A nanobody against endoribonuclease L-PSP from Geoglobus acetivorans

The target is endoribonuclease L-PSP from Geoglobus acetivorans, and the binder is a 114-residue nanobody.

Target sequence: MKRINSEDVPKAGPYSHAVEAGKLIFLSGQIPPDDVKNAEFEEKVEKTLKNVGKILASAGADFSQVVKVTVYLRDVSKFGRFNEIYRQYFPHEPARSVVEVSALPKDAELMIEVIALKED

Starting nanobody: QVQLVESGGGLVQAEGSLRLSCLVSGDISSKYILGWYRQAPGKQREFVARIMANGDTAYADSVRGRFTISKDNSKKTLYLQMGSLQPEDTAVYYCRLVTKNRYWGQGTQVTVSS

Modelled complex:
Amino acid sequence: MKRINSEDVPKAGPYSHAVEAGKLIFLSGQIPPDDVKNAEFEEKVEKTLKNVGKILASAGADFSQVVKVTVYLRDVSKFGRFNEIYRQYFPHEPARSVVEVSALPKDAELMIEVIALKED
Amino acid sequence: QVQLVESGGGLVQAEGSLRLSCLVSGDISSKYILGWYRQAPGKQREFVARIMANGDTAYADSVRGRFTISKDNSKKTLYLQMGSLQPEDTAVYYCRLVTKNRYWGQGTQVTVSS
């Protein structure tokens, strides 16, 4: 088991950004960074995905190696707006769950977690 | 059908530079990820760099600051500018395109002598 942390993504708790176990890479859920907390929903989604990308790169992987995405939204009525950004990062259409939640850390509007597969 | 053809590999001295090209032929989606991967003898294929259709780039930690990925949409060509090459960079380099489908090139050999 290998713990992975990106120097470019904030870490605010007792967790790793990612853990590699066998062929799988498990990323901790990412919320929008503080510098966009007053931004439009679309910018929050974009910056969250960019941080996911930085963690993937530190794990020696890329978005194209993601096999499962789990999306937590405070407001599922924004699902369509979320998809417009999302599809740019996941042209390969990995498995996905999207759920509405009553609360997220730091009063975040969304959280994204992914599982990636090491390249064979 | 989509095809990827790499070129620009070869033998180079340590600290040298090399530019790889990958010609992308065929119709591709407006949403895609283009990238470079490499495989050294006896090792797993590993991520090197990628560029998305919107221009966003990312690099493996081992090459960040030394390699630059770019694309020329008019020539349908992906590039990897490799600088400060070291023997550890010796590998077969593969171009990869991901849309709904995954496409690989044949690979091009890069050998860095000490």
């Amino acid at each position: 088991m290998k713990r992975i942390n990106s120097e470019d993504v904030p870490k605010a708790g007792p967790y790793s950004h990612a853990v590699e176990a066998g062929k799988l890479i498990f990323l901790s859920g990412q919320i929008p960074p503080d510098d966009v907390k007053n931004a439009e929903f679309e910018e929050k989604v974009e910056k969250t995905l960019k941080n996911v990308g930085k963690i993937l790169a530190s794990a020696g992987a890329d978005f194209s190696q993601v096999v499962k995405v789990t999306v937590y939204l405070r407001d599922v009525s924004k699902f369509g707006r979320f998809n417009e950004i999302y599809r740019q990062y996941f042209p390969h259409e990995p498995a996905r769950s999207v759920v509405e939640v009553s609360a997220l850390p730091k009063d975040a509007e969304l959280m994204i977690e992914v599982i990636a597969l090491k390249e064979d | 059908q989509v095809q990827l053809v790499e070129s620009g590999g070869g033998l180079v001295q340590a600290e040298g530079s090399l530019r790889l090209s990958c010609l992308v032929s065929g119709d591709i989606s407006s949403k895609y990820i283009l990238g470079w991967y490499r495989q050294a003898p006896g090792k797993q294929r590993e991520f090197v760099a990628r560029i998305m259709a919107n221009g966003d780039t990312a690099y493996a930690d081992s090459v960040r600051g030394r390699f630059t990925i770019s694309k020329d949409n008019s020539k349908k060509t992906l590039y990897l500018q490799m600088g400060s090459l070291q023997p550890e960079d010796t590998a077969v380099y593969y171009c990869r395109l991901v849309t709904k489908n995954r496409y690989w090139g044949q690979g091009t050999q890069v050998t860095v002598s000490s």

The site spans helices and loops, chiefly the target's stretches from Ala57 to Gln65 and from Arg87 to Glu93, together with its C-terminal tail. At the start, the nanobody's CDR1 lies against Arg87 and Pro91, CDR2 against Asp62, Phe63 and Tyr89, and CDR3 along Pro91 to Glu93, with framework residues also taking part. Numbering runs sequentially along each chain, without an antibody scheme. All structures and outcomes here are computed, so the effects are plausible but untested predictions. Each variant is built on the working design, the best one so far, and every change is in the binder.

1. Lys31Gly + Lys100Val is expected to weaken binding. In CDR1, Lys31 rests on the target's Arg87, whereas glycine only grazes Pro91. In CDR3, valine keeps the backbone hydrogen bond to Pro91 and the packing on Glu93, but has no charge for the salt bridge to that glutamate. Either loss could matter, and a new hydrogen bond from binder Asn54 to target Gln88 evidently does not compensate.

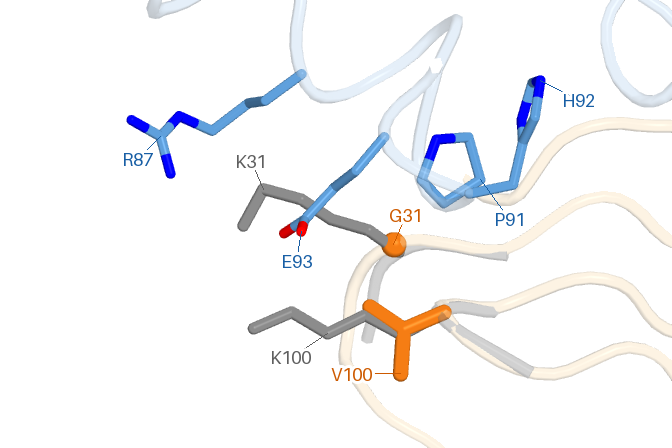
Lys31Gly + Lys100Val near the target's Arg87, Pro91, His92 and Glu93, with old side chains gray, new ones orange and target residues blue. Dashes in these pictures mark polar contacts in a single prediction; the text goes by what most predictions agree on, which may be fewer bonds.

2. Relative to the working design, Asn54Tyr + Thr99Val is predicted to make a far poorer binder. Asn54 in CDR2 only brushes the target's Gln88 and Tyr89, while Thr99 in CDR3 makes a main-chain hydrogen bond with His92. The variant cannot be placed reliably on the target, so we cannot tell whether the added ring or the lost threonine hydroxyl is responsible.

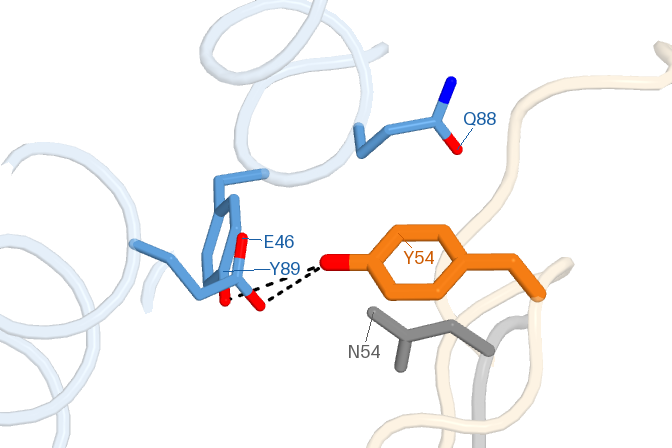
Asn54Tyr beside the target's Glu46, Gln88 and Tyr89.

3. With Asp56Lys + Tyr59Phe, the modelled association seems to deteriorate sharply. Both CDR2 residues are peripheral, with Asp56 just reaching the target's Lys50 and Tyr59 just reaching Ala57. The pair reverses a charge and removes a hydroxyl, and no dependable binding geometry emerges. Such faint starting contacts do not explain so large an effect.

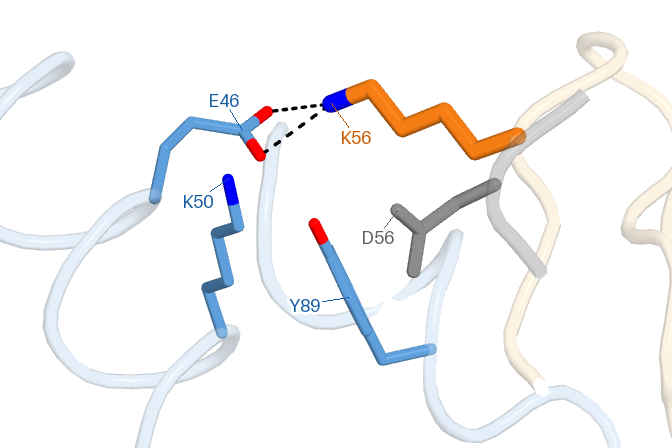
Asp56Lys with the target's Glu46, Lys50 and Tyr89.

4. Val98Leu, placed in the working design, shifts predicted binding very unfavorably. Val98 in CDR3 sits against the target's Ser64 and His92, and with leucine the model finds no convincing arrangement of the complex. Moving the branch point outward along the side chain may give a shape that fits badly here, although there is no trustworthy structure in which to check that.

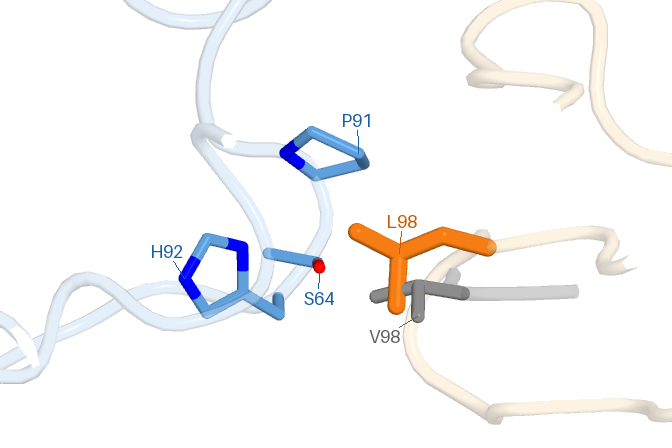
Val98Leu next to the target's Ser64, Pro91 and His92.

5. Met52Ile is expected to improve binding. Both side chains pack on the target's Tyr89, but isoleucine is shorter and less flexible, which may let CDR2 settle more closely. In keeping with that, binder Asn54 gains a hydrogen bond to Gln88, and Asp56 now packs on the target's Lys50 and Tyr89. The gain comes despite losing the salt bridge from binder Arg50 to Asp62 and the backbone bond from Lys100 to Pro91. Ile52 enters the working design.

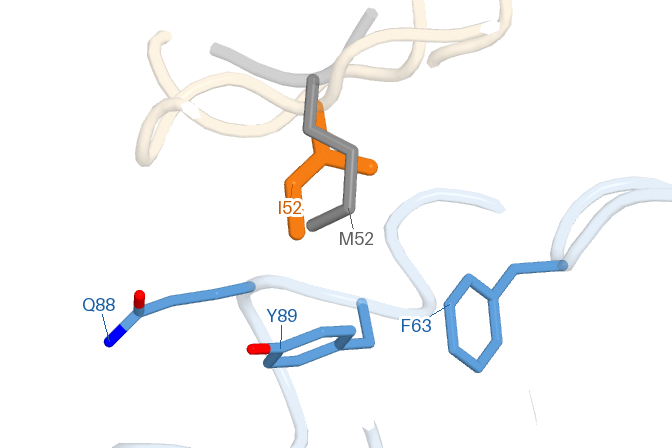
Met52Ile among the target's Phe63, Gln88 and Tyr89.

6. Compared with the working design, Asp56Glu makes a poorer binder in the prediction. The longer acid forms a salt bridge with the target's Lys50 but leaves Tyr89. Further away, binder Arg96 trades its salt bridges with Asp62 and Asp120 for one with Glu119, and binder Arg102 loses its bridge to Asp120. The new ion pair at the edge may come at the price of unsettling those in CDR3.

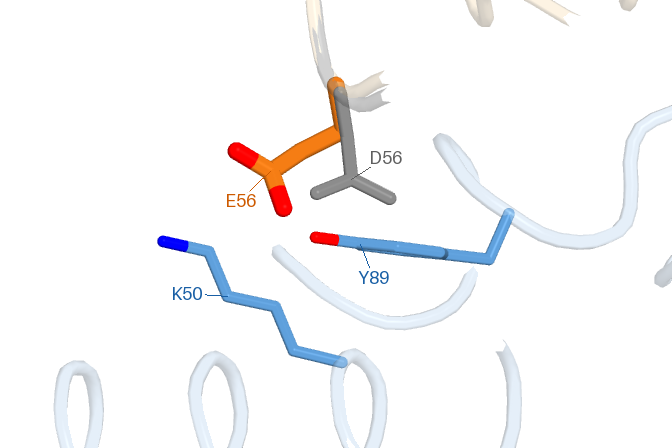
Asp56Glu alongside the target's Lys50 and Tyr89.

7. With Tyr59Phe, the computed association seems to hold. Either ring makes only glancing contact with the target's Ala57, so the hydroxyl appears to contribute little. This also suggests that Tyr59Phe alone does not account for variant 3, although residue 52 differed there. Tyr59 stays.

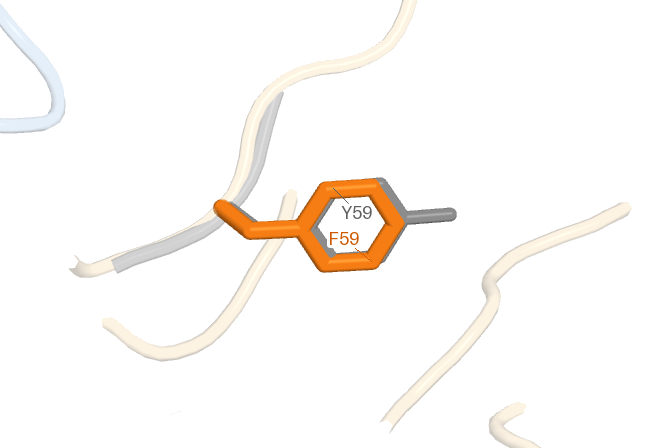
Tyr59Phe, with no target residue close enough to be drawn.

8. Lys31Pro + Ala58Gly shifts modelled binding favorably. Proline keeps the contact with the target's Arg87 and adds one with Pro91. It also removes a positive charge beside an arginine and may stiffen CDR1. In CDR2, Ala58 hardly reaches the target's Gly53 and Ala57, and glycine makes no lasting contact. Binder Ile52 gains packing on Gln88 and Asp56 a hydrogen bond to Tyr89, while Arg96 loses a salt bridge with Asp62. The credit cannot be divided, and both changes are carried forward.

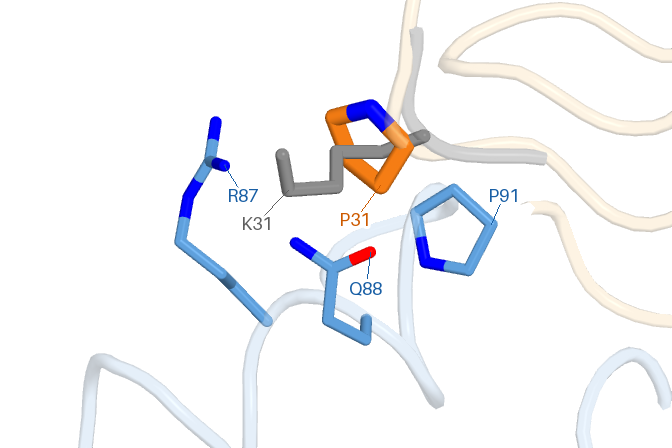
Lys31Pro with the target's Arg87, Gln88 and Pro91.

9. Ile33Arg + Arg96Ser is expected to weaken binding greatly. Ile33 in CDR1 packs on the target's Phe63, Ser64 and Pro91. Arginine gives up Pro91, but adds a salt bridge to Asp62 and a hydrogen bond to the Tyr89 backbone. In CDR3, serine loses both the hydrogen bond to Ser64 and the salt bridge to Asp120, and framework Tyr37 loses its bond to Gln65. Burying a charge at a hydrophobic position and cutting a link to the tail are both plausible costs.

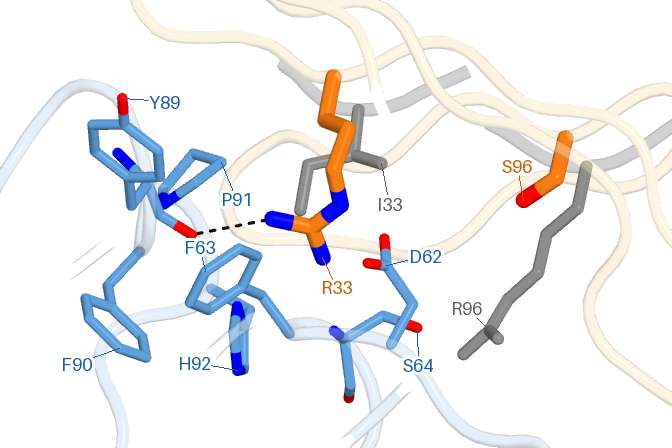
Ile33Arg + Arg96Ser around the target's Asp62, Phe63, Ser64, Tyr89 and Pro91.

10. Against the working design, Ile52Tyr is predicted to give a much poorer binder. Isoleucine nestles against the target's Gln88 and Tyr89, whereas the tyrosine variant has no well-defined placement. A rigid ring tipped with a hydroxyl is probably more than this space can take.

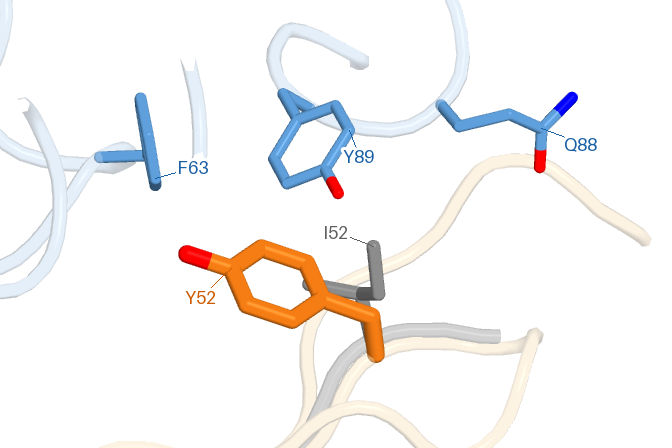
Ile52Tyr facing the target's Phe63, Gln88 and Tyr89.

11. With Ile52Leu + Asp56Lys, the predicted association seems to improve. Leucine keeps Tyr89 but releases Gln88, which binder Pro31 picks up. Lysine abandons the aspartate's contacts with the target's Lys50 and Tyr89, remaining only loosely near Glu46 and Tyr89. Binder Tyr37 gains a hydrogen bond to Ser64 and packing on Gln65, while Ile33 leaves Phe63 and Phe47 leaves Ala57. This looks like a reseating of the nanobody, attributable to neither change alone. Both are kept, and given variant 3, the effect of Lys56 apparently depends on its neighbors.

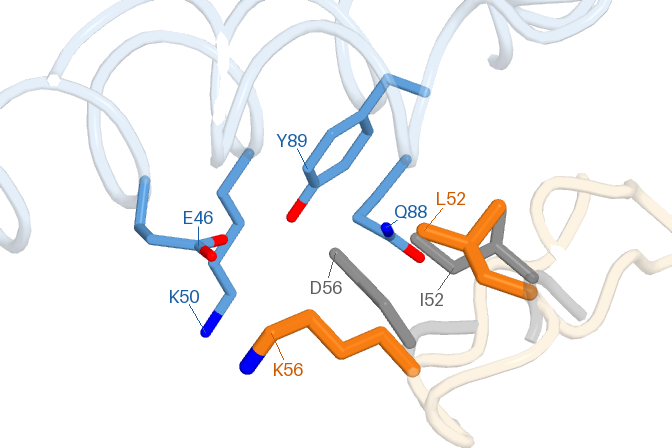
Ile52Leu + Asp56Lys near the target's Glu46, Lys50, Gln88 and Tyr89.

12. Val98Gln leaves computed binding about where it was. Glutamine packs on the target's Ser64 and His92 just as valine does. Length alone is therefore unlikely to explain the earlier leucine result, and a slender, flexible side chain may adapt where a bulky fork cannot. The working design keeps Val98.

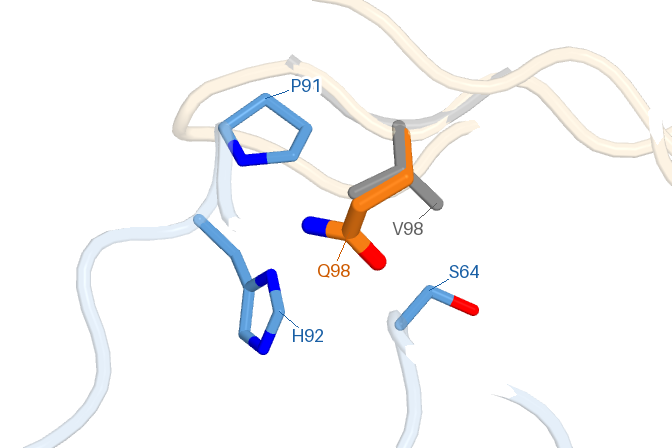
Val98Gln against the target's Ser64, Pro91 and His92.

13. Leu52Phe is expected to weaken binding. The ring touches more of the target, adding Phe63 and Gln88 to Tyr89, and binder Lys56 gains a salt bridge with Glu46. These extra contacts do not explain the decline. Taken with the tyrosine result, it suggests that an aromatic ring fits this position less comfortably than a branched aliphatic side chain.

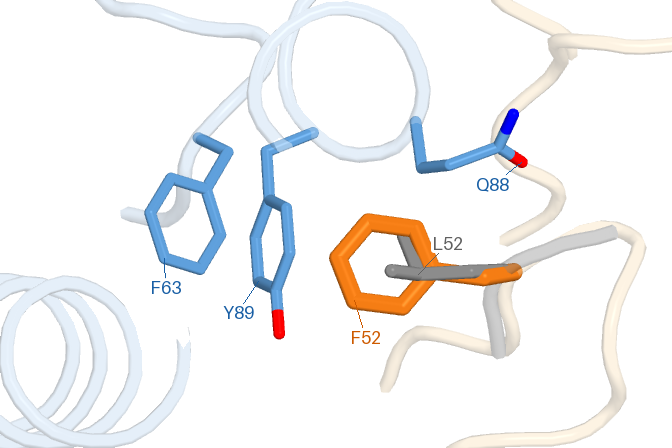
Leu52Phe amid the target's Phe63, Gln88 and Tyr89.

14. Relative to the working design, Val98Ile + Arg102Pro makes a far poorer binder in the model. Isoleucine retains the target's Ser64 but loses His92. Proline makes no persistent contact, giving up the arginine's hydrogen bond to the Ser64 backbone and its salt bridge with Asp120. Binder Ile33 also slips off Ser64 and Tyr37 off Gln65. Either change might distort CDR3 and loosen this whole patch.

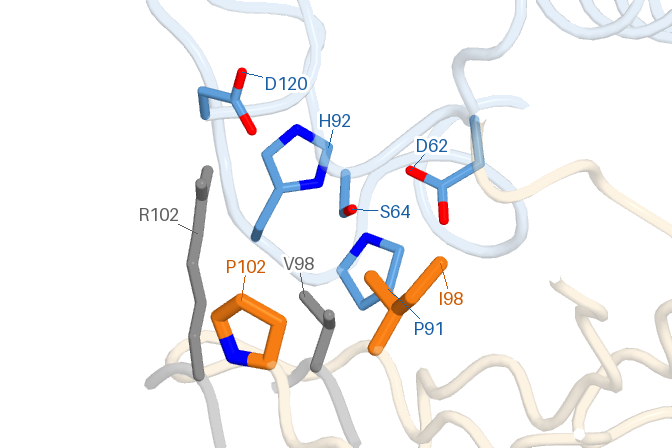
Val98Ile + Arg102Pro with the target's Asp62, Ser64, Pro91, His92 and Asp120.

15. With Lys100Pro, the modelled association seems to deteriorate. Lysine packs on the target's Glu93 and pairs with its charge, while proline merely skims Pro91 and His92. Neighboring Thr99 loses its main-chain bond to His92 as well. Proline therefore probably costs both an ion pair and the backbone geometry that aligns CDR3 with this target loop.

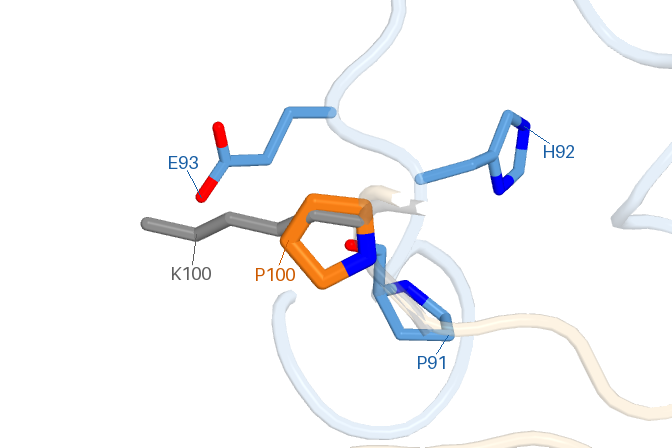
Lys100Pro beside the target's Pro91, His92 and Glu93.

16. Arg50His + Lys100Asn, introduced into the working design, shifts predicted binding strongly for the worse. In CDR2, histidine still packs on the target's Asp62 and Phe63, but the salt bridge to Asp62 that Arg50 makes in this background becomes a hydrogen bond. Asparagine loses Glu93. New framework hydrogen bonds, from Tyr37 to Asp62 and Gln44 to Lys118, apparently cannot replace the lost charge pairing, though the share of each change is unknown.

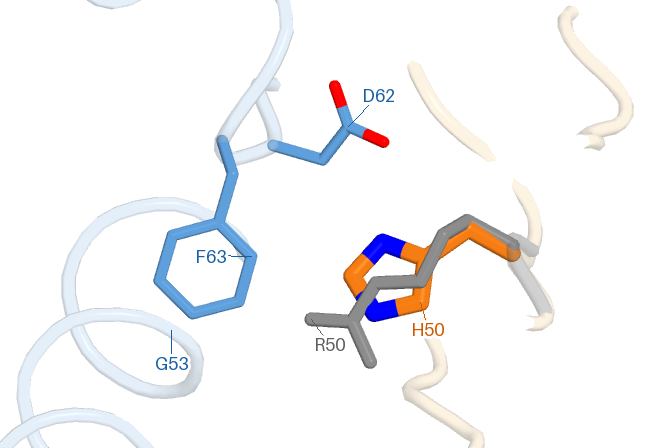
Arg50His near the target's Gly53, Asp62 and Phe63.

17. Pro31Tyr + Arg102Tyr is expected to weaken binding. Tyr31 stays on the target's Arg87 and Gln88 but misses Pro91. Tyr102 preserves the hydrogen bond to the Ser64 backbone and packs on Ser64 and His92, yet cannot form the salt bridge with Asp120. Those two losses may outweigh the added ring packing and the new contacts between binder Asn54 and Gln88.

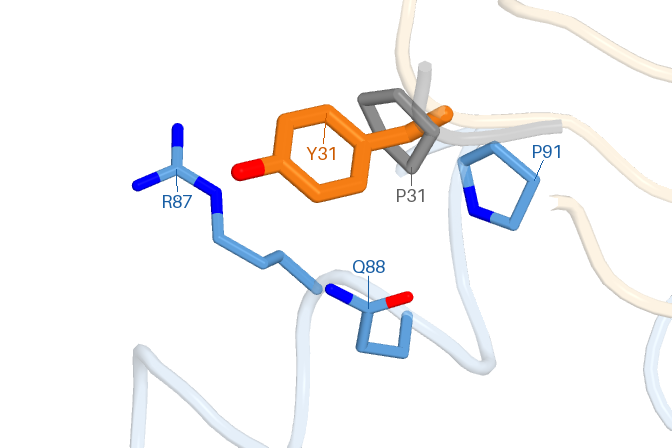
Pro31Tyr next to the target's Arg87, Gln88 and Pro91.

18. Compared with the working design, Asn54Gln is predicted to give an equivalent binder. The longer amide turns a faint contact with the target's Gln88 into packing, and binder Ser30 gains a hydrogen bond to the same residue, while Tyr37 loses packing on Gln65. These shifts seem to cancel, and Asn54 stays.

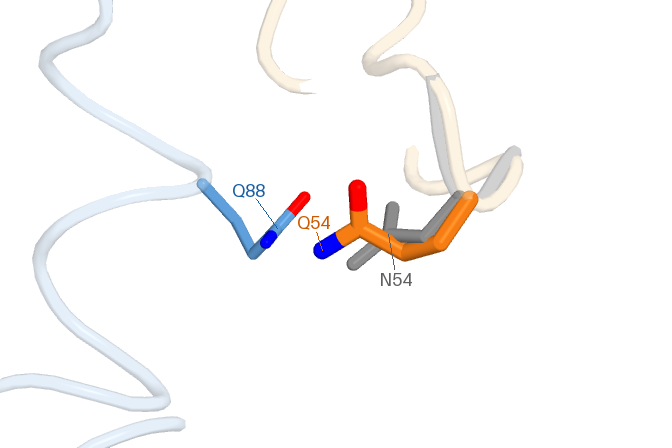
Asn54Gln with the target's Gln88.

The best design overall is variant 11, which differs from the start by Lys31Pro + Met52Leu + Asp56Lys + Ala58Gly. It is predicted to bind far better than the starting nanobody, and its interface is modelled with confidence.

Final nanobody: QVQLVESGGGLVQAEGSLRLSCLVSGDISSPYILGWYRQAPGKQREFVARILANGKTGYADSVRGRFTISKDNSKKTLYLQMGSLQPEDTAVYYCRLVTKNRYWGQGTQVTVSS

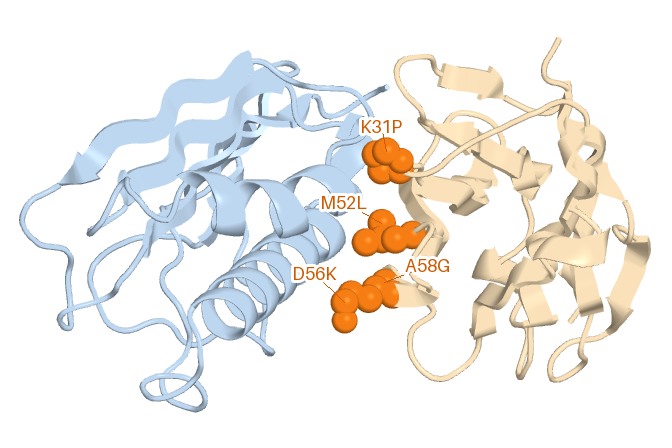
The final complex, with the target pale blue, the binder pale orange and the side chains that differ from the start as orange spheres.

The predictions favor a binder that meets this target's acidic residues with long, basic side chains: Arg50 for Asp62, Lys100 for Glu93, and Arg96 and Arg102 for Asp120. Every variant that replaces one of them fares worse, although only Lys100 is tested alone. They also favor an undisturbed CDR3 backbone, with Thr99 bonded to the target's His92 and valine or glutamine at binder position 98.

Around the target's Arg87 to Pro91, the preference is for compact nonpolar side chains: leucine or isoleucine at 52 against Tyr89, with Pro31 and Ile33 against Pro91. The framework completes the interface, with Tyr37 hydrogen bonding to Ser64 and Gln65, Phe47 lying along Gly60 to Asp62, and Trp104 on Asp120. Binder positions 54 and 59 tolerate conservative changes, while 56 appears to depend on context.

The predictions argue against aromatic rings at 52, leucine at 98, proline at 100 and glutamate at 56. They also caution against choosing a change just because it adds a contact, since several variants gain a salt bridge or extra packing and are still expected to bind less well.